Side-chain changes in a minibinder against PaaD

The target is ring-1,2-phenylacetyl-CoA epoxidase subunit PaaD: MNGTIPPVARSAPPRSKPPAPRPVVPLRPARAVAEVRALVEALPDPELPMIGLGDLGVVRSVAPAADGVLEVEITPTYLGCPALPAIVSAIRDVLAASGHPGGRVRQVLSPPWTADRITAAGREKLAAHGIAPPVPAPAKANGPVPVALAAVPCPHCGSRATRRHSPFGPARCQSVLRCTACHELFPHLSAL

The starting binder has 64 residues: NELLELIEILLYEFSGYPEFRKEFYKQLKEYKKLKKEIGDKELVDQYIYHHFQKLYQKFLEFNQ

The two are predicted to dock like this:
């Protein structure tokens, strides 16, 4: 019969030395505002991945706010864009990777996004991927909206013999048209 | 006011058009969300008015 309880054994002891101090990792050099803007503008739209946020006209500004923190202002293409959280997250990742980890993203409501914000390069990329870009509304005074005068060219063959097919396409801001010359169905981004 | 008048028009015009009615109620849901998140209520109303006008314009293009 043991008269004395042995000392409680523990698992293997920890290493006897504290780890060496980690070298101070230099903060990533902050990119200039123009470089940050270019990186943000190059981010793809999750619903239209062939076009960057800059060419889609979603990026309104990239500038220091009054408190000196870099702020990215965006204007979404339509109400309730389900891609908006992904867009915000991607911009925050660019800000962090660019040396601006406290940078902010803000949705701007006024003025609202309009299709005129799509760049010429953006229109070309849309058309090259079979999406008819917005056609500018004709300027007409004193009359009903001349919807029939805004013929949309087919992105596949260039014909203006296009007809409405469905009011809603792959995304909320799109509709589907039909070309009666080449018989293709294609999505269309409306001007409004 | 103009927004309430437009909402009444859309409720009437979309009553026989399930796709437009569905989209309209989604946009109303986002309107309520923005009203809670953004303190400037008049700015939110102007923003929503713009989007409801766009939806109505699409309706006219496809149904008239």
């Amino acid at each position: 019969m043991n008269g004395t309880i042995p000392p409680v054994a523990r698992s293997a002891p920890p290493r006897s030395k504290p780890p060496a101090p980690r070298p101070v990792v230099p903060l990533r050099p902050a990119r200039a505002v123009a470089e940050v803007r270019a990186l943000v503008e190059a981010l793809p739209d999750p619903e239209l991945p062939m076009i960057g946020l800059g060419d889609l006209g979603v990026v309104r500004s990239v500038a220091p706010a009054a408190d000196g923190v870099l702020e990215v202002e965006i204007t979404p293409t339509y109400l309730g864009c389900p891609a908006l959280p992904a867009i915000v997250s991607a911009i925050r990742d660019v800000l962090a990777a660019s040396g601006h980890p406290g940078g902010r993203v803000r949705q701007v409501l006024s003025p609202p996004w309009t299709a005129d914000r799509i760049t010429a390069a953006g229109r070309e990329k849309l058309a090259a991927h079979g999406i008819a870009p917005p056609v500018p509304a004709p300027a007409k005074a004193n009359g009903p909206v001349p919807v029939a005068l805004a013929a949309v060219p087919c992105p596949h063959c260039g014909s203006r013999a296009t007809r409405r097919h469905s009011p809603f396409g792959p995304a909320r801001c799109q509709s589907v048209l039909r070309c009666t010359a080449c018989h293709e169905l294609f999505p269309h981004l409306s001007a409004l | 006011n103009e927004l309430l008048e437009l909402i009444e028009i859309l409720l009437y015009e979309f009553s026989g058009y399930p796709e437009f009615r569905k989209e309209f109620y989604k946009q109303l849901k986002e309107y309520k969300k923005l009203k809670k998140e953004i303190g400037d209520k008049e700015l939110v109303d102007q923003y929503i008015y713009h989007h409801f006008q766009k939806l109505y314009q699409k309706f006219l293009e496809f149904n008239q």

All structures and binding effects described here are predicted by computation, and none has been measured. The site consists of target loops and neighboring strands. Binder helix 2 lies against target L79, G80, P167, F168 and R172, while helix 3 runs from target L109 and P112 past L192 to R164. The site thus offers nonpolar side chains, two arginines and accessible backbone. Each variant is compared with its parent, the best design up to that point, and all changes are in the binder.

Variant 1 changes I to T at position 38 and E to K at position 61. I38, in a loop, rests on target L109, and the backbone of E61 hydrogen-bonds to target R164. The variant is predicted to underperform the parent by far and is discarded. It cannot be placed reliably on the target, so its contacts are unknown. A smaller nonpolar surface at 38 or a positive charge near R164 could be responsible.

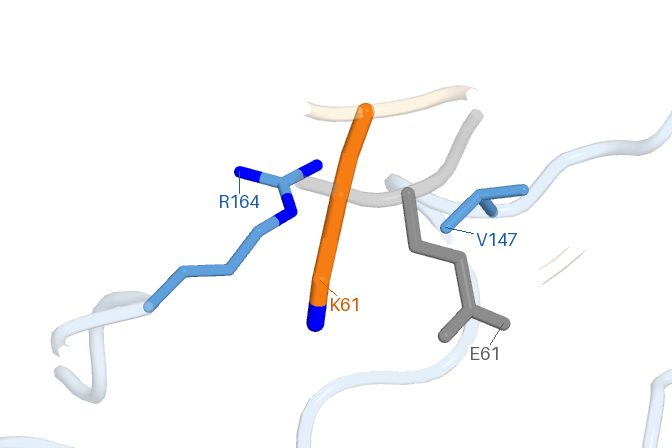
E to K at position 61, overlaid on the parent's pose near target V147 and R164, with the old side chain gray, the new one orange and target residues blue. Only one of the repeated predictions is pictured each time, with dashes for its possible hydrogen bonds; the text goes by what most predictions agree on, which may be fewer bonds.

Variant 2 changes K to R at position 58, in helix 3. K58 touches target P167 and F168 and hydrogen-bonds to the P167 backbone. Predicted binding is better, and this becomes the parent. R58 keeps the packing and bonds to the backbone of target R172, probably because its guanidinium group reaches farther and offers more donors to backbone carbonyls.

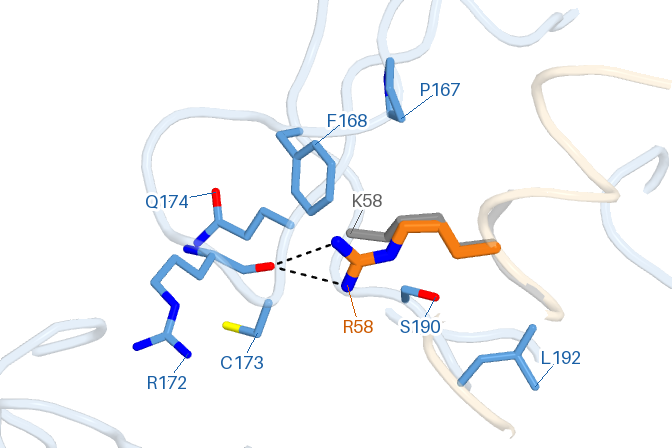
K to R at position 58, with target P167, F168 and R172.

Variant 3 changes E to Q at position 23 and R to N at position 58. Both old residues touch target F168 and engage target R172, E23 through a salt bridge. The computed effect is strongly unfavorable, and the parent stays. Q23 keeps its packing but loses the salt bridge, while N58 makes only a bond to the target P167 backbone. Either loss could contribute.

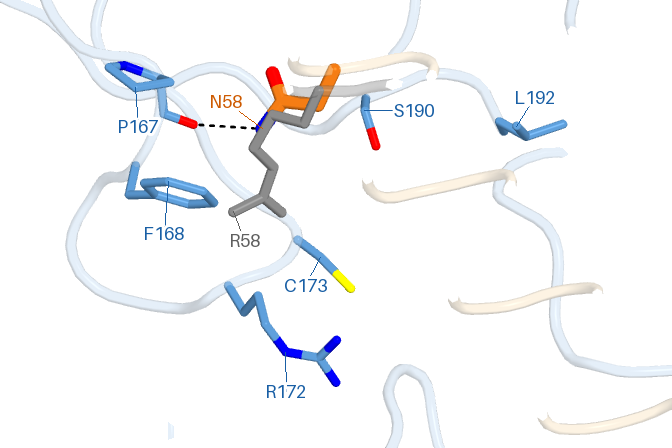
R to N at position 58, with target P167, F168 and R172.

Variant 4 changes K to Q at position 26 and E to W at position 61. K26, in helix 2, lies against the like-charged target R172, and E61 meets target R164 through its backbone alone. Predicted binding improves greatly, and both changes are kept. Q26 hydrogen-bonds to R172, and W61 retains the backbone bond while covering target L149, R164 and H188. Binder R58 also gains bonds to target Q174 and S175. Relief of repulsion and burial of the indole ring are both plausible causes.

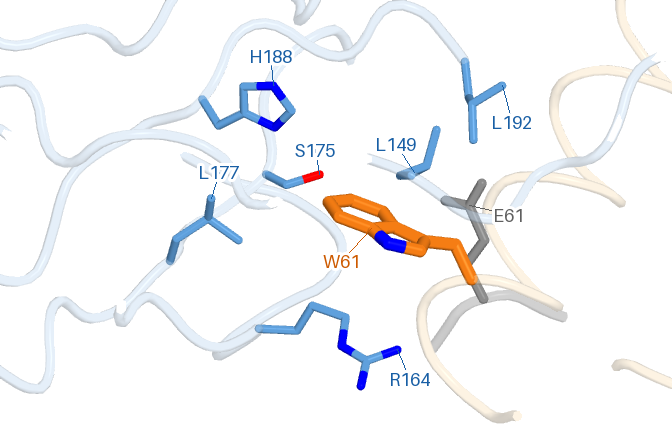
E to W at position 61, with target L149, R164 and H188.

Variant 5 changes E to Q at position 37, which has no lasting target contact, and L to E at position 43, which touches target L109. The modelled grip neither tightens nor loosens appreciably, so the parent stays. Q37 remains free and E43 still meets L109, suggesting that the methylene groups of glutamate suffice there.

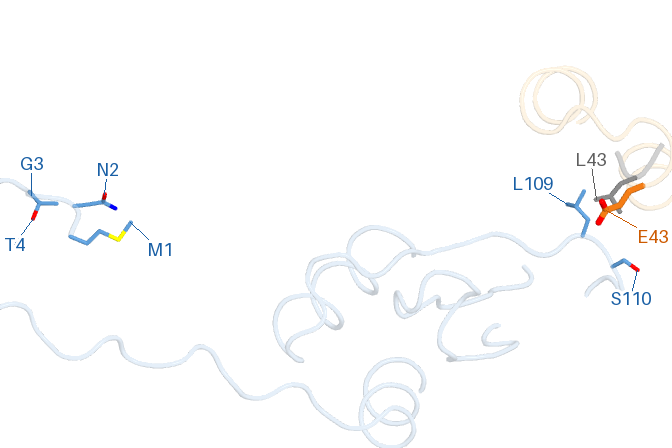
L to E at position 43, with target L109 and S110.

Variant 6 changes L to M at position 55 and W to Y at position 61. L55 grazes target F168, and W61 covers target L149, R164 and H188. The variant falls far short of the parent in the prediction and is dropped. M55 makes no stable contact, and Y61 keeps R164 and reaches target L192 but leaves L149 and H188. The smaller ring may fill this surface less well, although its effect is not isolated.

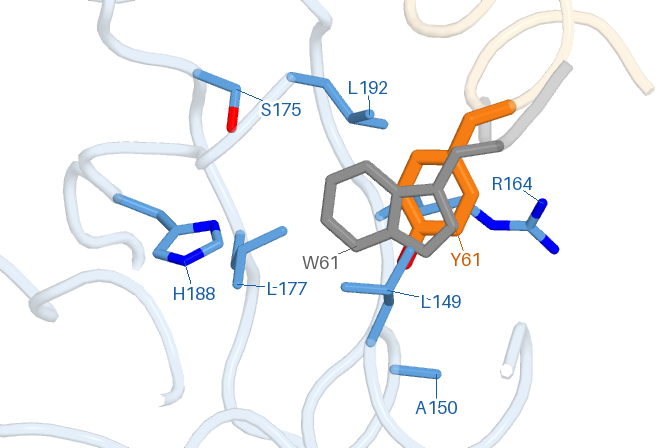
W to Y at position 61, with target L149, R164, H188 and L192.

Variant 7 changes Q to L at position 27, where helix 2 meets target L79. Predicted binding is worse, and Q27 is retained. L27 still touches L79, but binder I48 loses that contact and binder Q26 no longer packs against target R172. The branched side chain may unsettle its neighbors, despite being a chemical match for L79.

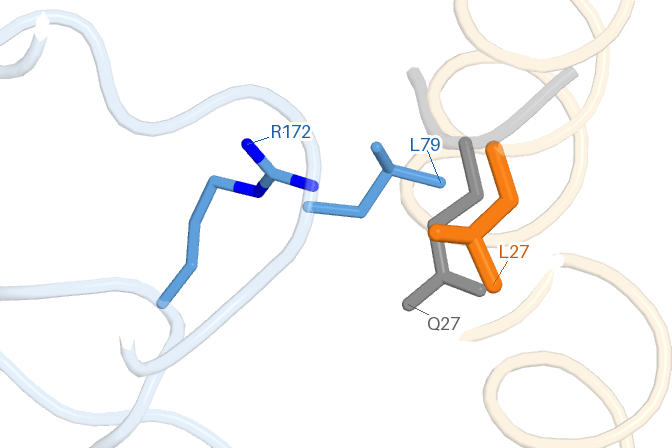
Q to L at position 27, with target L79 and R172.

Variant 8 changes K to E at position 41, which is off the interface, and R to K at position 58. R58 rests on target F168 and L192 and bonds to target S175 and the backbone of P167, R172 and Q174. The predicted effect is highly unfavorable, and neither change is kept. E41 remains free, and K58 loses Q174, S175 and L192. This agrees with the preference for arginine in variant 2, though the charge reversal may add to the cost.

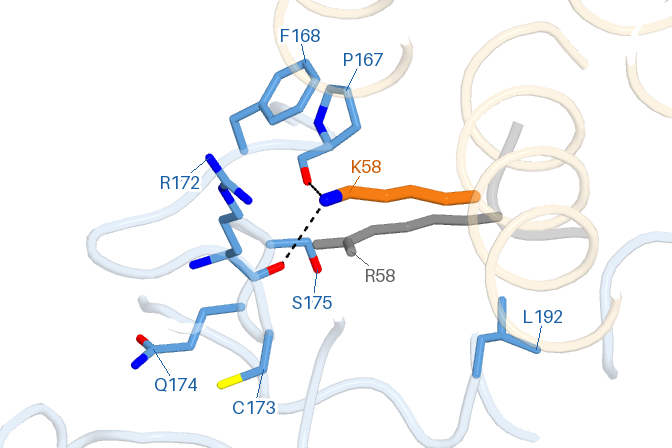
R to K at position 58, with target R172, Q174, S175 and L192.

Variant 9 changes E to L at position 30 and L to I at position 34, both in helix 2. E30 lies on target L79 and G80, and L34 only brushes L79. Computed binding declines sharply, and the parent stands. The new residues make the same contacts, which leaves the drop largely unexplained, although packing is lost between binder Q26 and target R172 and between binder Y47 and target P112.

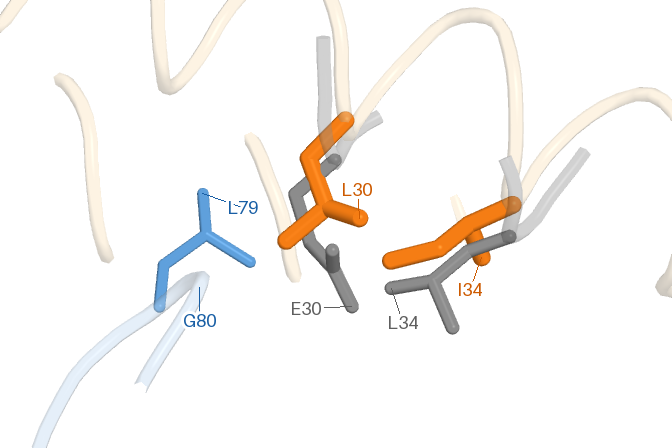
E to L at position 30 and L to I at position 34, with target L79 and G80.

Variant 10 changes Q to L at position 46, which has no regular target partner, and R to L at position 58, which both packs and hydrogen-bonds around target F168. The predicted grip loosens, and the variant is set aside. L46 stays clear of the target. L58 preserves packing on target F168 and L192, but its side chain cannot hydrogen-bond, suggesting that nonpolar contact alone does not replace arginine.

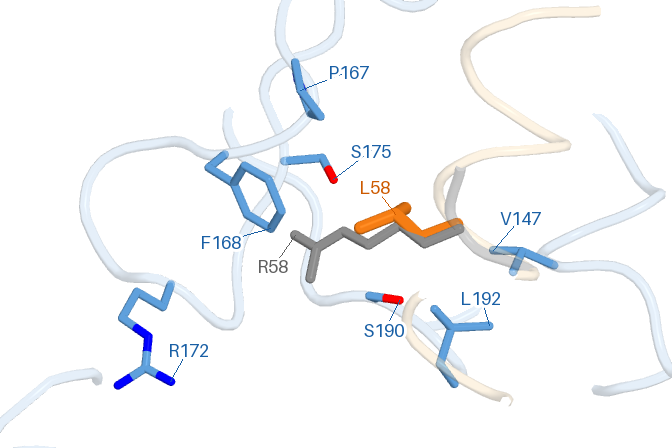
R to L at position 58, with target F168 and L192.

Variant 11 changes H to F at position 50 and K to R at position 54, which touch target P112 and L192, respectively. It is predicted to outperform the parent and replaces it. F50 spans target P112 and P144, and binder Q53 also reaches P144. R54 keeps L192 and adds bonds to the backbone of target T77 and A191. Aromatic rings stack well on proline and arginine can bridge carbonyls, so either change may help.

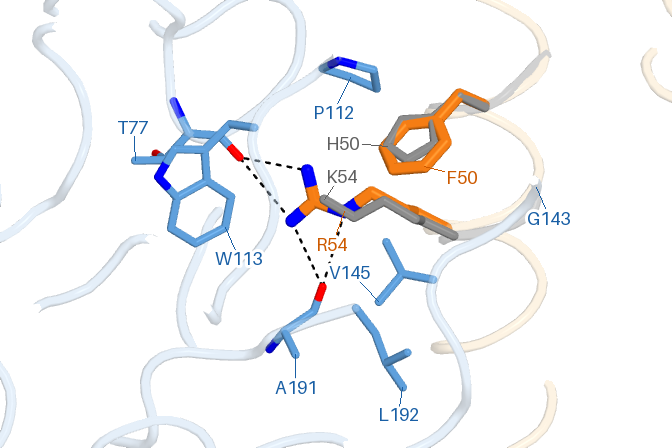
H to F at position 50 and K to R at position 54, with target T77, P112, A191 and L192.

Variant 12 changes I to Y at position 38 and V to W at position 44. I38 sits on target L109, which V44 scarcely reaches. Modelled binding is far worse, and the parent stays. W44 now contacts L109, but Y38 and binder L43 do not, and binder Y47 loses target L79 and Q107. The added bulk probably crowds this end of the interface.

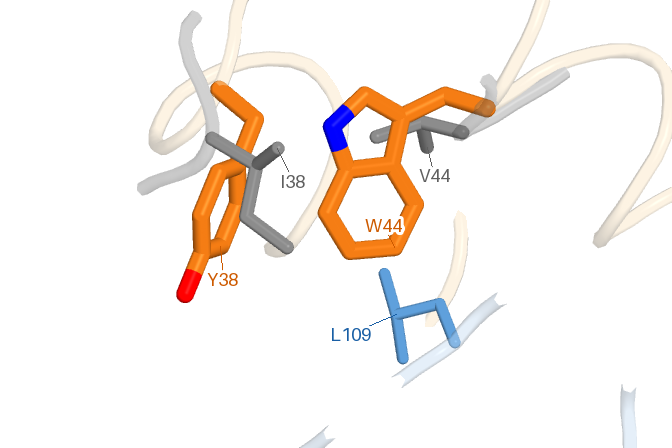
I to Y at position 38 and V to W at position 44, with target L109.

Variant 13 changes L to M at position 43, against target L109. The predicted effect is about neutral, and leucine is retained. M43 touches target S110 as well as L109. Together with variant 5, this suggests a tolerant position where extra contact brings little.

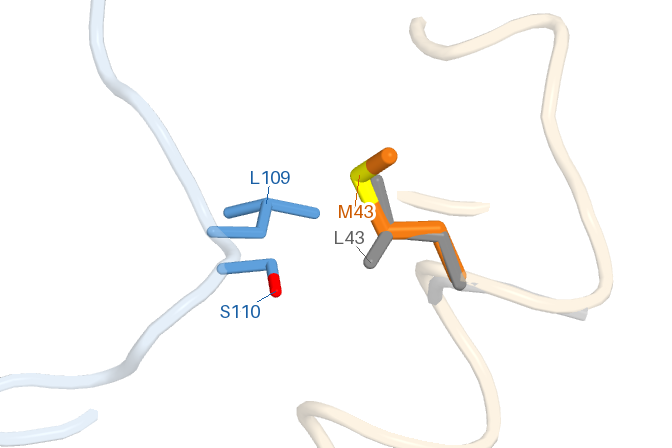
L to M at position 43, with target L109 and S110.

Variant 14 changes R to N at position 58 alone. In this parent, R58 bonds to the backbone of target P167, R172 and L192 and lies against F168 and L192. Predicted binding declines, and arginine stays. N58 merely grazes target S190, and binder F50 and Q53 lose target P144. Asparagine can donate hydrogen bonds but appears too short to span this site.

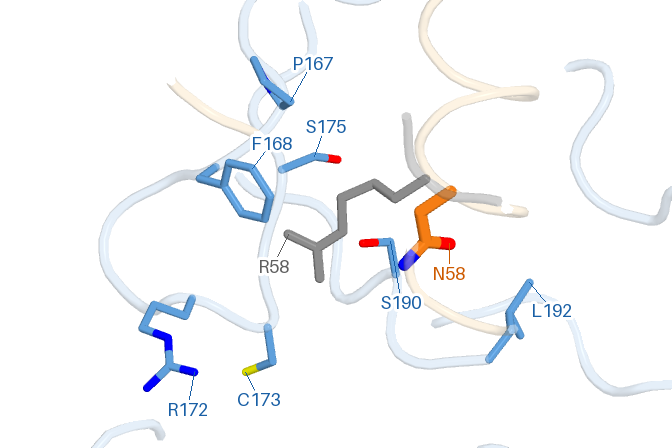
R to N at position 58, with target P167, R172, S190 and L192.

Variant 15 changes Q to W at position 27 and I to W at position 48, both in contact with target L79. The computed grip loosens greatly, and both changes are discarded. W27 lies on target R172 instead, and W48 only skims L79 and R172. Binder E23 and Q26 lose their packing on R172, while binder E30 leaves L79 for a salt bridge with that arginine. There seems to be too little room around L79 for both indoles.

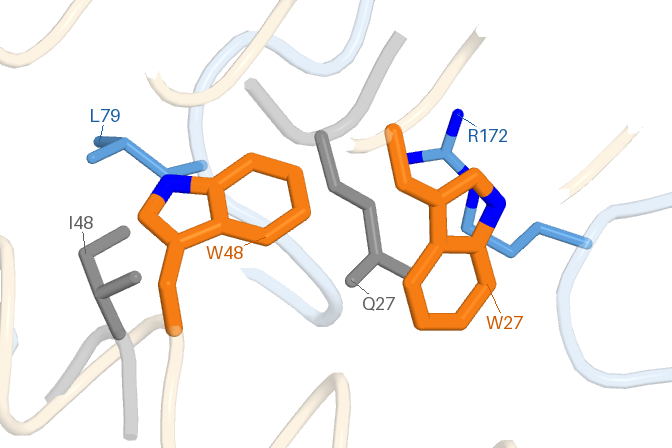
Q to W at position 27 and I to W at position 48, with target L79 and R172.

Variant 16 changes Q to K at position 53 and F to W at position 62. Q53 touches target P144, and F62 lies across target R164, S166, P167 and S175. The variant is expected to underperform the parent and is not kept. Neither K53 nor binder F50 holds P144, and W62 exchanges S175 for target H165. The lost proline contacts or the altered ring fit could account for this.

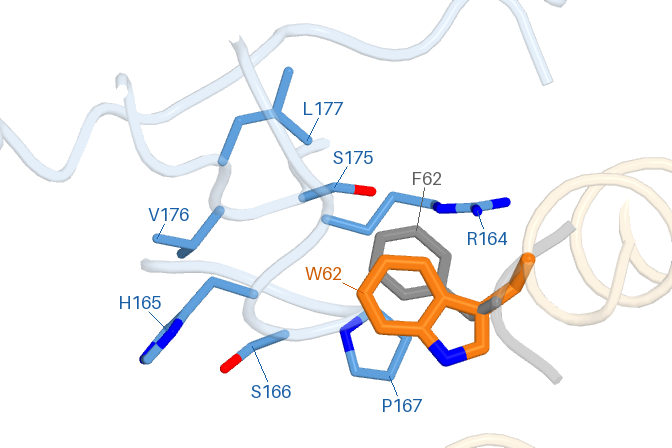
F to W at position 62, with target R164, H165, S166, P167 and S175.

Variant 17 changes E to Y at position 30 and Y to F at position 47. E30 touches target L79 and G80, while Y47 contacts target L79, L109 and P112 and hydrogen-bonds to Q107. Predicted binding is worse, and the parent stays. Packing is preserved, and the bond to Q107 passes to Y30. That bond may be a poor substitute, or the negative charge at 30, also removed in variant 9, may matter.

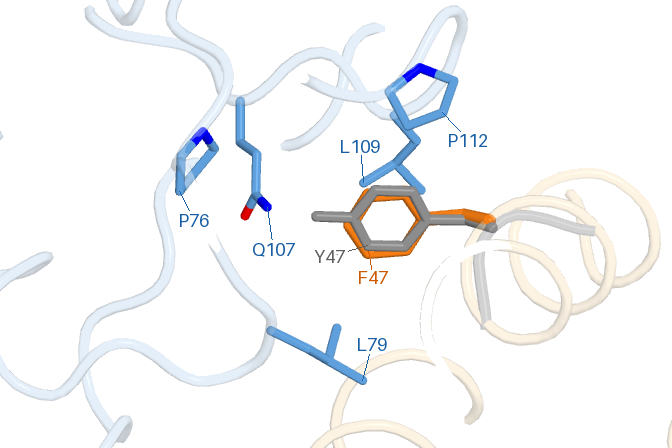
Y to F at position 47, with target L79, Q107, L109 and P112.

The best design is variant 11, which is predicted to bind far better than the start. It carries K to Q at position 26, H to F at position 50, K to R at positions 54 and 58, and E to W at position 61.

Its sequence is: NELLELIEILLYEFSGYPEFRKEFYQQLKEYKKLKKEIGDKELVDQYIYFHFQRLYQRFLWFNQ

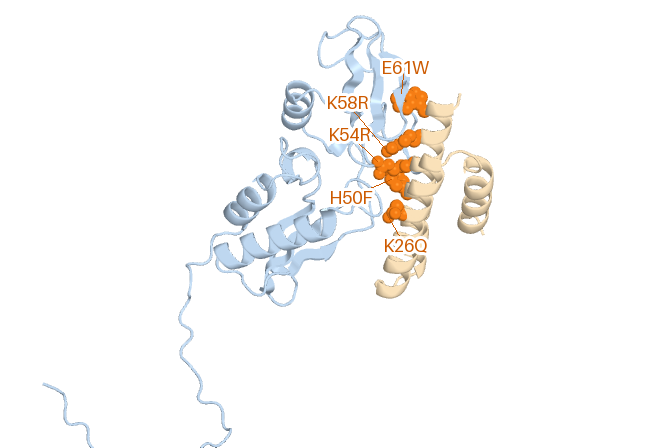
The final complex, with the target pale blue, the binder pale orange and side chains that differ from the start as orange spheres.

Against this target, the predictions favor a helix 3 that combines long hydrogen-bond donors with aromatic rings. The clearest preference is for arginine at 58, which reaches the target backbone while lying on F168 and L192; variants with lysine, asparagine or leucine there all fare worse. Paired changes also support R54 against the backbone of target T77 and A191, F50 on target P112 and P144, and W61 on target R164 and H188. Binder F62 and Y47 extend the aromatic contact. On helix 2, E19 and F20 cover target P167 and F168, and the favored partners for target R172 are acidic E23 and neutral, polar Q26.

Around target L79 and L109, the predictions favor keeping binder Q27, E30, I38, V44 and I48, while position 43 tolerates glutamate or methionine. They argue against leucine at 27 and, on the less direct evidence of paired changes, against adding bulky aromatics to this patch, removing the acids at 23 and 30, or placing lysine at 26 or 61 beside the target's arginines.